Scientist: The target is the DUF503 domain-containing protein from Calditerrivibrio nitroreducens.

Target sequence: MLIGSLLLKMNIPAARTLKDKRSVINSLKAKLRNKFNVSVAEVGDKDFWQSAEIAIVVVGDESALIDSQLQEVIKFVENTRDAFIVDIQQEIF

Starting antibody Fv, numbered sequentially along each chain: VH: EVQLQQSGAELVKPGASVKLSCTASGFTITLRNIHWVKQRPEKGLEWIGRIIPVIGKTKYDPKFQDKATITADTSSNTAYLQLSSLTSEDTAVYYCAGTKNWAMGYWGQGTTLTVSS VL: DIQMTQSPASLSASVGETVTITCRASGNVYDDLAWYQQKQGKSPQLLVYNTNKLADGVPSRFSGSGSGTQYSLKINSLQPEDFGSYYCQHGGSAYITFGGGTKLEIK

Co-folded model of the target and the binder:
């Protein structure tokens, strides 16, 4: 059993309040859950209006398949108009 | 062991181009930001730009927008910095760096570039 | 772009003293502030990330603090191996900026 983790640092430039940010991030989390078989949560920068850290976790039995799934997740997030990827960190356990 | 191994020193003439390389071992660059940083002799650090190799997305400091091109080859686990229209102001040590803890936690050893007629 | 103003540009201190280096950002960097040490002839090394978190292997005599636009690196009880240059860096936006650096010389 392998666990793939993906951490995304996101910028939300149009957010003016925490409510604005949460709306964008909650929409993204819902889209990710609908599109992929993943667990997803906001895990950092929760009190910041224009920044969020999003964790995405998958399980599998081959690292190459986990890498491929996480690459598709990143490409999906990149097509989001309201939030932009600033930085990426990835590990497989 | 995690390493970023950079290509060797370069001596080039003004007006030429050069392509510097940065190869990772102990991790894959595909799902990380890879940065390039310039340091002129006895000067501070200047961020040139970065690439997110999995999507090929780059971002440059505006002053390097027309000077630098950052690319990556995920199959060889290597990032590249190409510098064009070289002048003496491009004489510097160039570092590549990879993300750890949302910062530049992995650094290459640096490549010395000398631009001299 | 957010500009980072680092001070002082140079600093001399004795072994055992405590020094503080500061960075001022031209806008809010949302605590996404890192500090690097560069010894002469070497690559930079990460000391502090996210304002106050020490990188692996960094002695506890180093500490970071700050918020908003004002950030500091404190080095307690200076050791001979602490001399070199120190740089702050923000990463809270799409662009990255380093401070101008602080050269720390041990008397």
């Amino acid at each position: 059993m392998l666990i793939g983790s993906l951490l995304l640092k996101m910028n939300i430039p149009a957010a003016r309040t925490l409510k604005d940010k949460r709306s964008v991030i909650n929409s993204l989390k819902a889209k990710l859950r609908n599109k992929f078989n993943v667990s997803v949560a906001e895990v950092g920068d929760k009190d910041f209006w224009q920044s969020a850290e999003i964790a995405i976790v998958v399980v599998g039995d081959e690292s190459a398949l986990i890498d491929s799934q996480l690459q598709e997740v990143i490409k999906f997030v990149e097509n989001t108009r309201d939030a932009f990827i600033v930085d990426i960190q990835q590990e497989i356990f | 062991e995690v390493q970023l191994q950079q290509s060797g020193a370069e001596l080039v003439k003004p007006g030429a181009s050069v392509k510097l390389s940065c190869t990772a071992s102990g991790f894959t660059i595909t799902l990380r930001n890879i940065h390039w940083v310039k340091q002129r002799p006895e000067k501070g650090l200047e961020w040139i730009g970065r690439i997110i190799p999995v999507i090929g997305k780059t971002k440059y400091d505006p002053k390097f927008q027309d000077k630098a091109t950052i690319t990556a080859d995920t199959s060889s686990n290597t990032a590249y910095l190409q510098l064009s229209s070289l002048t003496s102001e491009d004489t510097a040590v160039y570092y590549c760096a990879g993300t750890k803890n949302w910062a530049m936690g992995y650094w290459g050893q640096g490549t010395t570039l000398t631009v001299s007629s | 772009d957010i500009q980072m103003t680092q001070s002082p540009a140079s600093l001399s201190a004795s072994v055992g003293e405590t020094v503080t280096i500061t960075c001022r950002a031209s806008g809010n960097v949302y605590d996404d502030l890192a500090w690097y040490q560069q010894k002469q002839g070497k690559s930079p090394q990460l000391l502090v990330y996210n304002t106050n978190k020490l990188a692996d292997g960094v002695p506890s005599r180093f500490s970071g603090s700050g918020s908003g636009t004002q950030y500091s690196l404190k080095i307690n009880s200076l050791q001979p191996e602490d001399f070199g240059s120190y740089y702050c860096q923000h990463g809270g936006s799409a662009y990255i900026t380093f401070g101008g650096g602080t050269k720390l010389e041990i008397k």

Colleague: Every structure and binding outcome here is a computed prediction, not a measurement.

Scientist: VL A94 in CDR-L3 has no steady target contact. Is A94G likely to reinforce the interaction?

Colleague: Yes, likely reinforced, and this variant becomes the current lead. G94 only grazes target V86, so the contacts don't explain the gain.

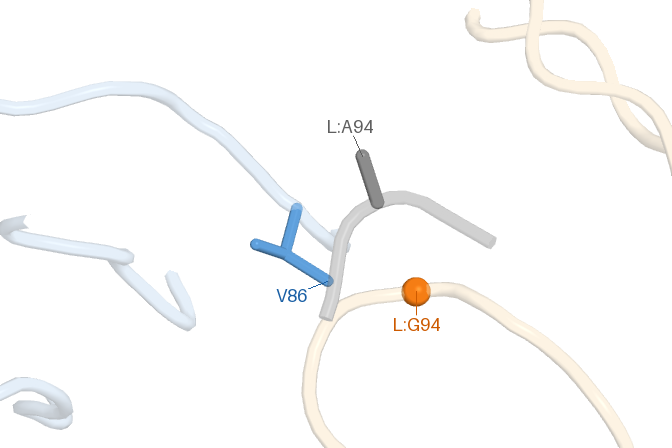
VL A94G near V86, with the old side chain gray, the new one orange and target residues blue. Here and below, any dashes link polar atoms that lie close in one sampled model; the text follows the consensus of the predictions, so the two can differ.

Scientist: VH I55 in CDR-H2 rests against target K75 and E78, and VL S93 brushes V86. What do I55L and S93L do to the strength of the complex?

Colleague: Nothing notable is predicted, so neither is kept. VH L55 meets target I74, E78 and I85, and VL L93 reaches N11 and F48, without a net benefit.

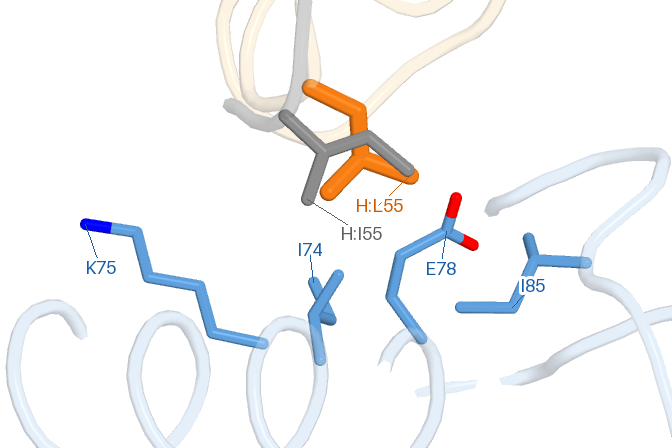
VH I55L with target I74, K75, E78 and I85.

Scientist: In CDR-H1, VH T30 touches target Q71, while VH R32 hydrogen-bonds to the Q90 backbone and pairs with E91. Can a T30H, R32H variant out-bind the current lead?

Colleague: No, it ties in the prediction and is set aside. H30 hydrogen-bonds to target D67 and Q71, while H32 only skims I88 and Q90. Gains and losses may cancel.

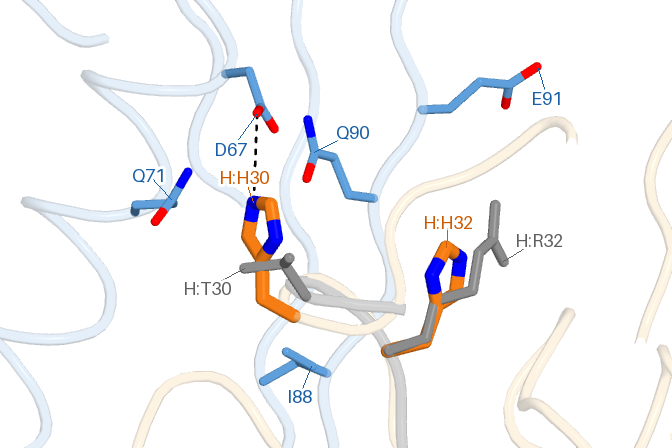
VH T30H and R32H with target D67, Q71, I88, Q90 and E91.

Scientist: VH K57 binds target E78 and the I85 backbone. VH W102 in CDR-H3 covers strand residues L7 to K9 and D87 to Q89. What's your verdict on K57D with W102Y?

Colleague: Very unfavourable: predicted binding drops sharply, and the complex can't be modelled reliably. Aspartate would probably repel E78, and tyrosine covers less surface, but either edit could be responsible.

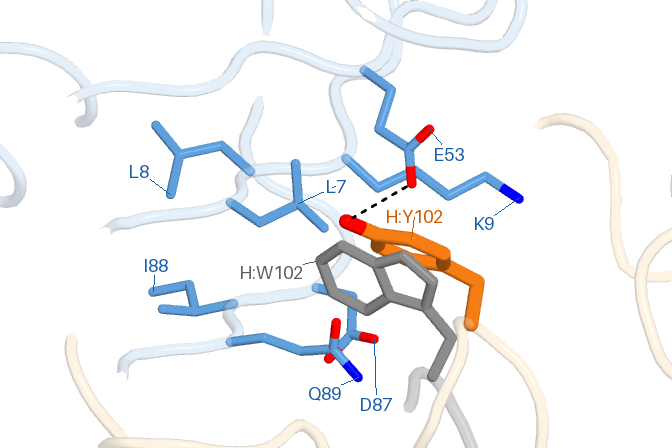
VH W102Y with target L7 to K9, E53 and D87 to Q89.

Scientist: VL D32 in CDR-L1 forms a salt bridge with target K9. What's D32E likely to do to binding?

Colleague: Likely nothing, so the current lead stands. The longer acid makes the same bridge, while VH N33 loses its bond to the target's V86 backbone and VH W102 leaves L8.

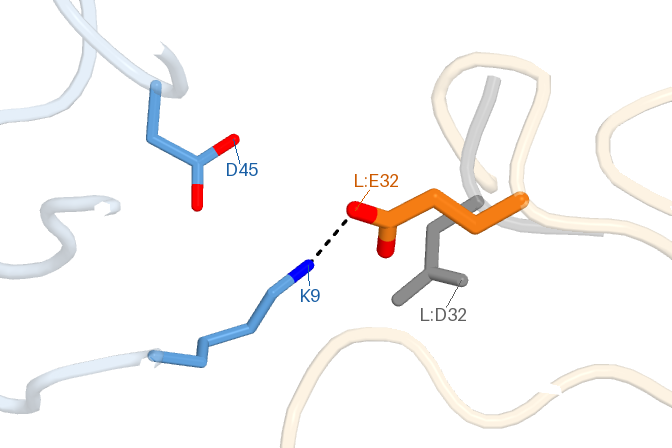
VL D32E with target K9 and D45.

Scientist: Are VH R32T and W102L likely to strengthen binding? They replace the arginine holding target Q90 and E91 and the tryptophan spanning the strands.

Colleague: No, they probably weaken it, and are dropped. T32 merely brushes target I88. L102 keeps the backbone hydrogen bond to Q89 but no longer reaches L8. Both side chains shrink, so lost contact at either site could explain it.

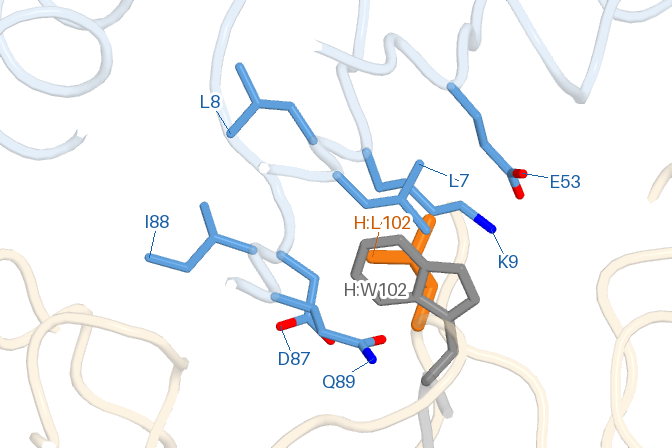
VH W102L with target L7 to K9, E53 and D87 to Q89.

Scientist: VH L31 lies against target Q71, I74 and Q90, and VH I55 against K75 and E78. Are L31S and I55L likely to reinforce the interaction?

Colleague: Yes, likely by a large margin, and both enter the current lead. S31 makes a backbone-to-backbone hydrogen bond with target Q90, and L55 rests on I74 and E78 of the helix. A smaller residue at 31 may let the loop settle against the strand, although VH R32 loses its own Q90 bond. Neither edit is tested alone.

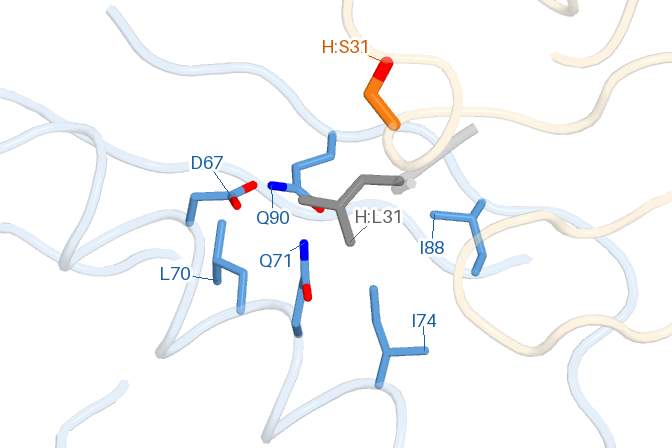
VH L31S with target Q71, I74, I88 and Q90.

Scientist: VH L55 now touches target I74 and E78, VH T99 grazes D87 and I88, and VH W102 covers the strands and hydrogen-bonds to E53. What do L55H, T99Y and W102K do to the complex?

Colleague: They are predicted to weaken it greatly, leaving no dependable binding geometry. Lost hydrophobic surface or crowding by tyrosine could contribute, but the edits can't be separated.

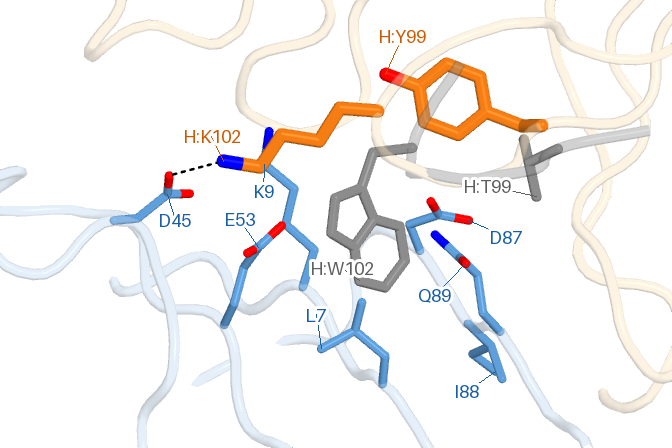
VH W102K and T99Y with target K9, E53 and D87 to Q89.

Scientist: VH N33 hydrogen-bonds to target D87 and the V86 backbone, and VL G94 sits lightly by V86. Can an N33Y, G94V variant out-bind the current lead?

Colleague: No, it is predicted to fall far short, with no trustworthy placement on the target. Both edits add bulk near V86, where room may be scarce, and tyrosine probably can't reproduce asparagine's bonds.

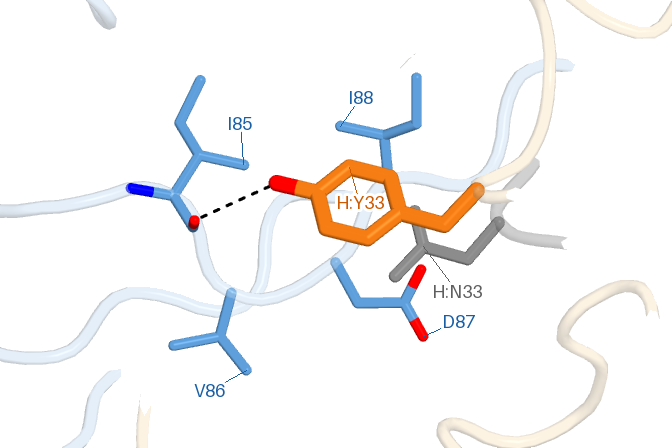
VH N33Y with target I85 to I88.

Scientist: In the current lead, VL D32 has no steady contact, and VL S93 skims target N11 and V86. What verdict would you give D32E with S93L?

Colleague: Favourable: predicted binding goes up, and both are carried forward. E32 restores the salt bridge to target K9, while L93 lies against N11 and F48. Each appeared in a neutral variant earlier, so context seems to matter. Glutamate's reach may help now that aspartate no longer holds K9.

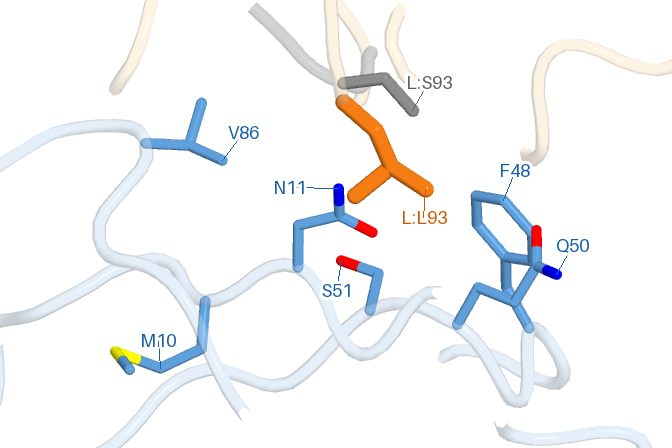
VL S93L with target N11, F48, Q50, S51 and V86.

Scientist: VL T51 in CDR-L2 makes no lasting contact, and VL G91 just brushes target K9. What are T51A and G91S likely to do?

Colleague: Likely nothing, and neither is kept. Neither new residue engages the target, which fits a flat result.

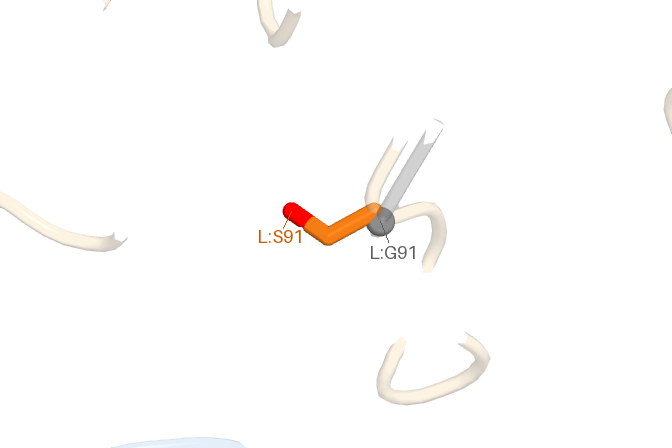
VL G91S, with no target residue close enough to be drawn.

Scientist: VH T30 grazes target Q71, I88 and Q90, VH G105 has no steady contact, and VL G91 brushes K9. Are T30D, G105A and G91V likely to strengthen binding?

Colleague: Yes, likely, and all three join the current lead. Their own contacts hardly change, but the VL G92 backbone now hydrogen-bonds to target K9, and VH I52 reaches V86. VL E32 also comes near the like-charged E53. The benefit may be indirect, through loop shape, and no single edit can be credited.

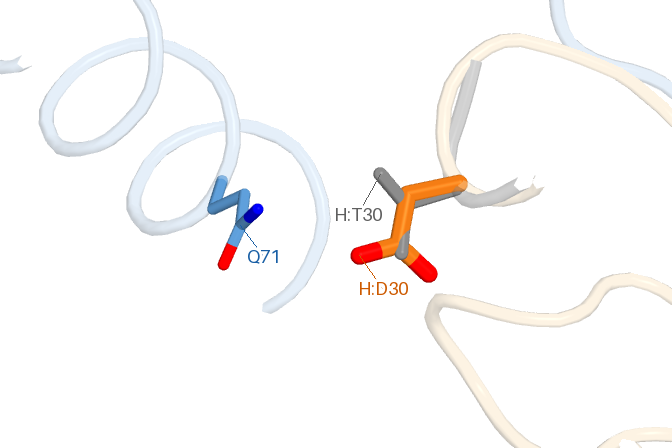
VH T30D with target Q71.

Scientist: VH I52 sits against target I85, V86 and I88, and VL L93 against N11, F48, Q50 and S51. Are I52L and L93N likely to reinforce the interaction?

Colleague: No, likely undermined, so the current lead stays. L52 retains only target I88. N93 hydrogen-bonds to N11 but gives up the rest, and the bond from VL G92 to K9 disappears. The new polar bond apparently can't repay the lost packing.

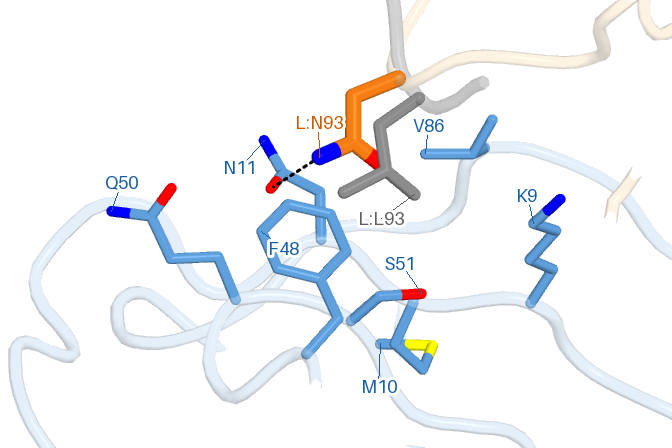
VL L93N with target N11, F48, Q50 and S51.

Scientist: VH L55 contacts target I74, E78 and I85. VL Y30 leans on loop residues D47 and F48 and makes a backbone hydrogen bond with K46. What do L55K and Y30M do to the complex?

Colleague: They weaken it greatly in the prediction. K55 finds no steady partner, even with target E78 as a possible counter-charge, and M30 keeps only F48. The helix may prefer a hydrophobic neighbour and the loop a broad ring, though the blame can't be divided.

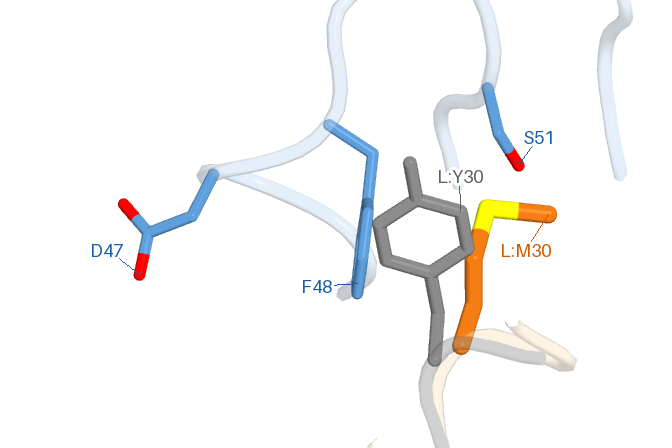
VL Y30M with target D47, F48 and S51.

Scientist: VH W102 still spans target L7 to K9 and D87 to Q89 and hydrogen-bonds to E53. Can the W102R variant out-bind the current lead?

Colleague: No, a tie is predicted, and tryptophan stays. Arginine touches target K9 and D87 and forms a salt bridge with D87. That may offset the reduced coverage and the positive charge beside K9. So tryptophan isn't indispensable, and earlier losses involving this position may owe something to the accompanying edits.

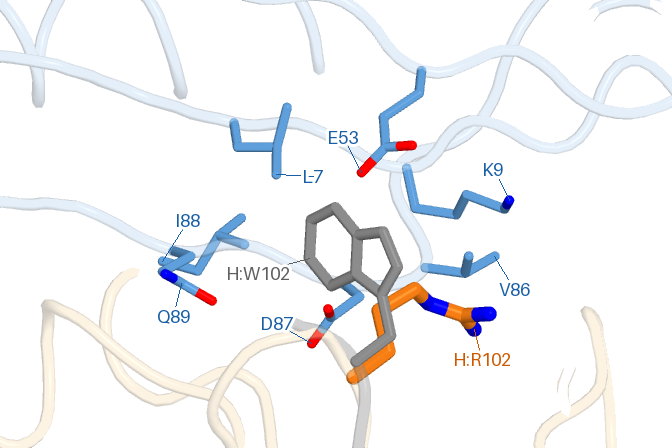
VH W102R with target K9, E53 and D87 to Q89.

Scientist: VH V54 touches target Q71 and I74, VH L55 touches I74, E78 and I85, and VL E32 pairs with K9 and K46. What's your verdict on V54I, L55Q and E32L?

Colleague: Very unfavourable: predicted binding falls steeply, with no credible bound arrangement. Leucine can't form the salt bridges, and glutamine puts a polar group by the hydrophobic patch. Either could matter, as could the extra bulk at 54.

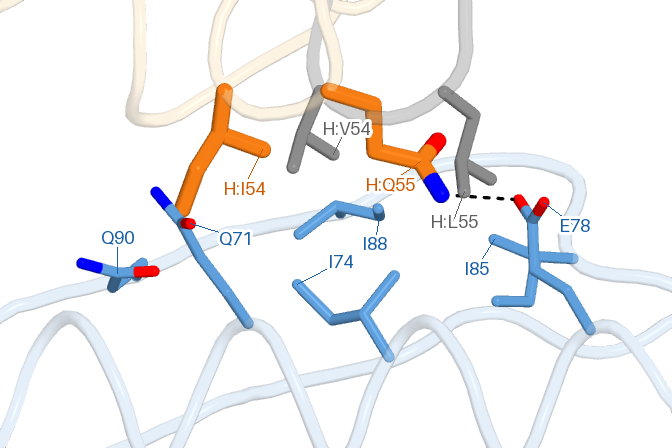
VH L55Q and V54I with target Q71, I74, E78 and I85.

Scientist: VH N33 bonds to target V86 and D87, and the VL G92 backbone to K9. What are N33R and G92R likely to do to binding?

Colleague: Likely diminish it greatly. R33 forms a salt bridge with target D87 but loses the V86 backbone bond. R92 pairs with D45 but brings positive charge near K9. VH S31 also loses its backbone pairing with Q90, and VH I52 leaves I85 and V86. The long side chains seem to disturb the fit along the strand.

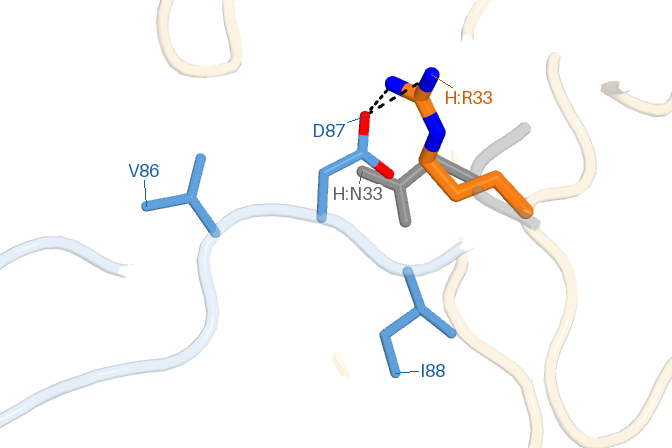
VH N33R with target V86, D87 and I88.

Scientist: Which design comes out best overall?

Colleague: The current lead, with VH T30D, L31S, I55L and G105A, and VL D32E, G91V, S93L and A94G. It is predicted to bind far better than the start, with a confidently modelled interface.

Final sequence: VH: EVQLQQSGAELVKPGASVKLSCTASGFTIDSRNIHWVKQRPEKGLEWIGRIIPVLGKTKYDPKFQDKATITADTSSNTAYLQLSSLTSEDTAVYYCAGTKNWAMAYWGQGTTLTVSS VL: DIQMTQSPASLSASVGETVTITCRASGNVYDELAWYQQKQGKSPQLLVYNTNKLADGVPSRFSGSGSGTQYSLKINSLQPEDFGSYYCQHVGLGYITFGGGTKLEIK

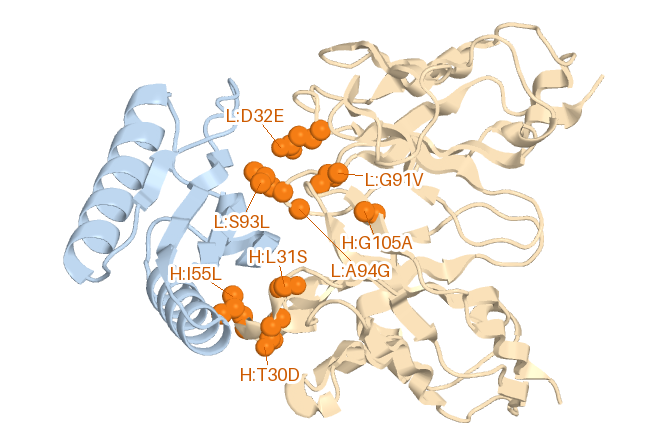
The whole final complex, with the target pale blue, the binder pale orange and side chains that differ from the start as orange spheres.

Scientist: What does this target want from a binder?

Colleague: The predictions favor a close fit along the target strand from I85 to Q90, with hydrogen bonds from a small VH S31, a compact polar VH N33 and the VH N101 backbone. VH W102 gives broad coverage across the strands, though arginine does about as well.

Hydrophobic VH I52, V54 and L55 suit the patch around target I74, I85 and I88. Charges are matched by VH K57 at target E78, and by VL E32 at K9 and K46. Aromatic VL Y30 and hydrophobic VL L93 cover F48.

The predictions argue against bulk at VH 33 or VL 92 and 94, polar replacements at VH 55 or VL 93, and removing those matched charges. These cautions come from combined edits, so each is tentative.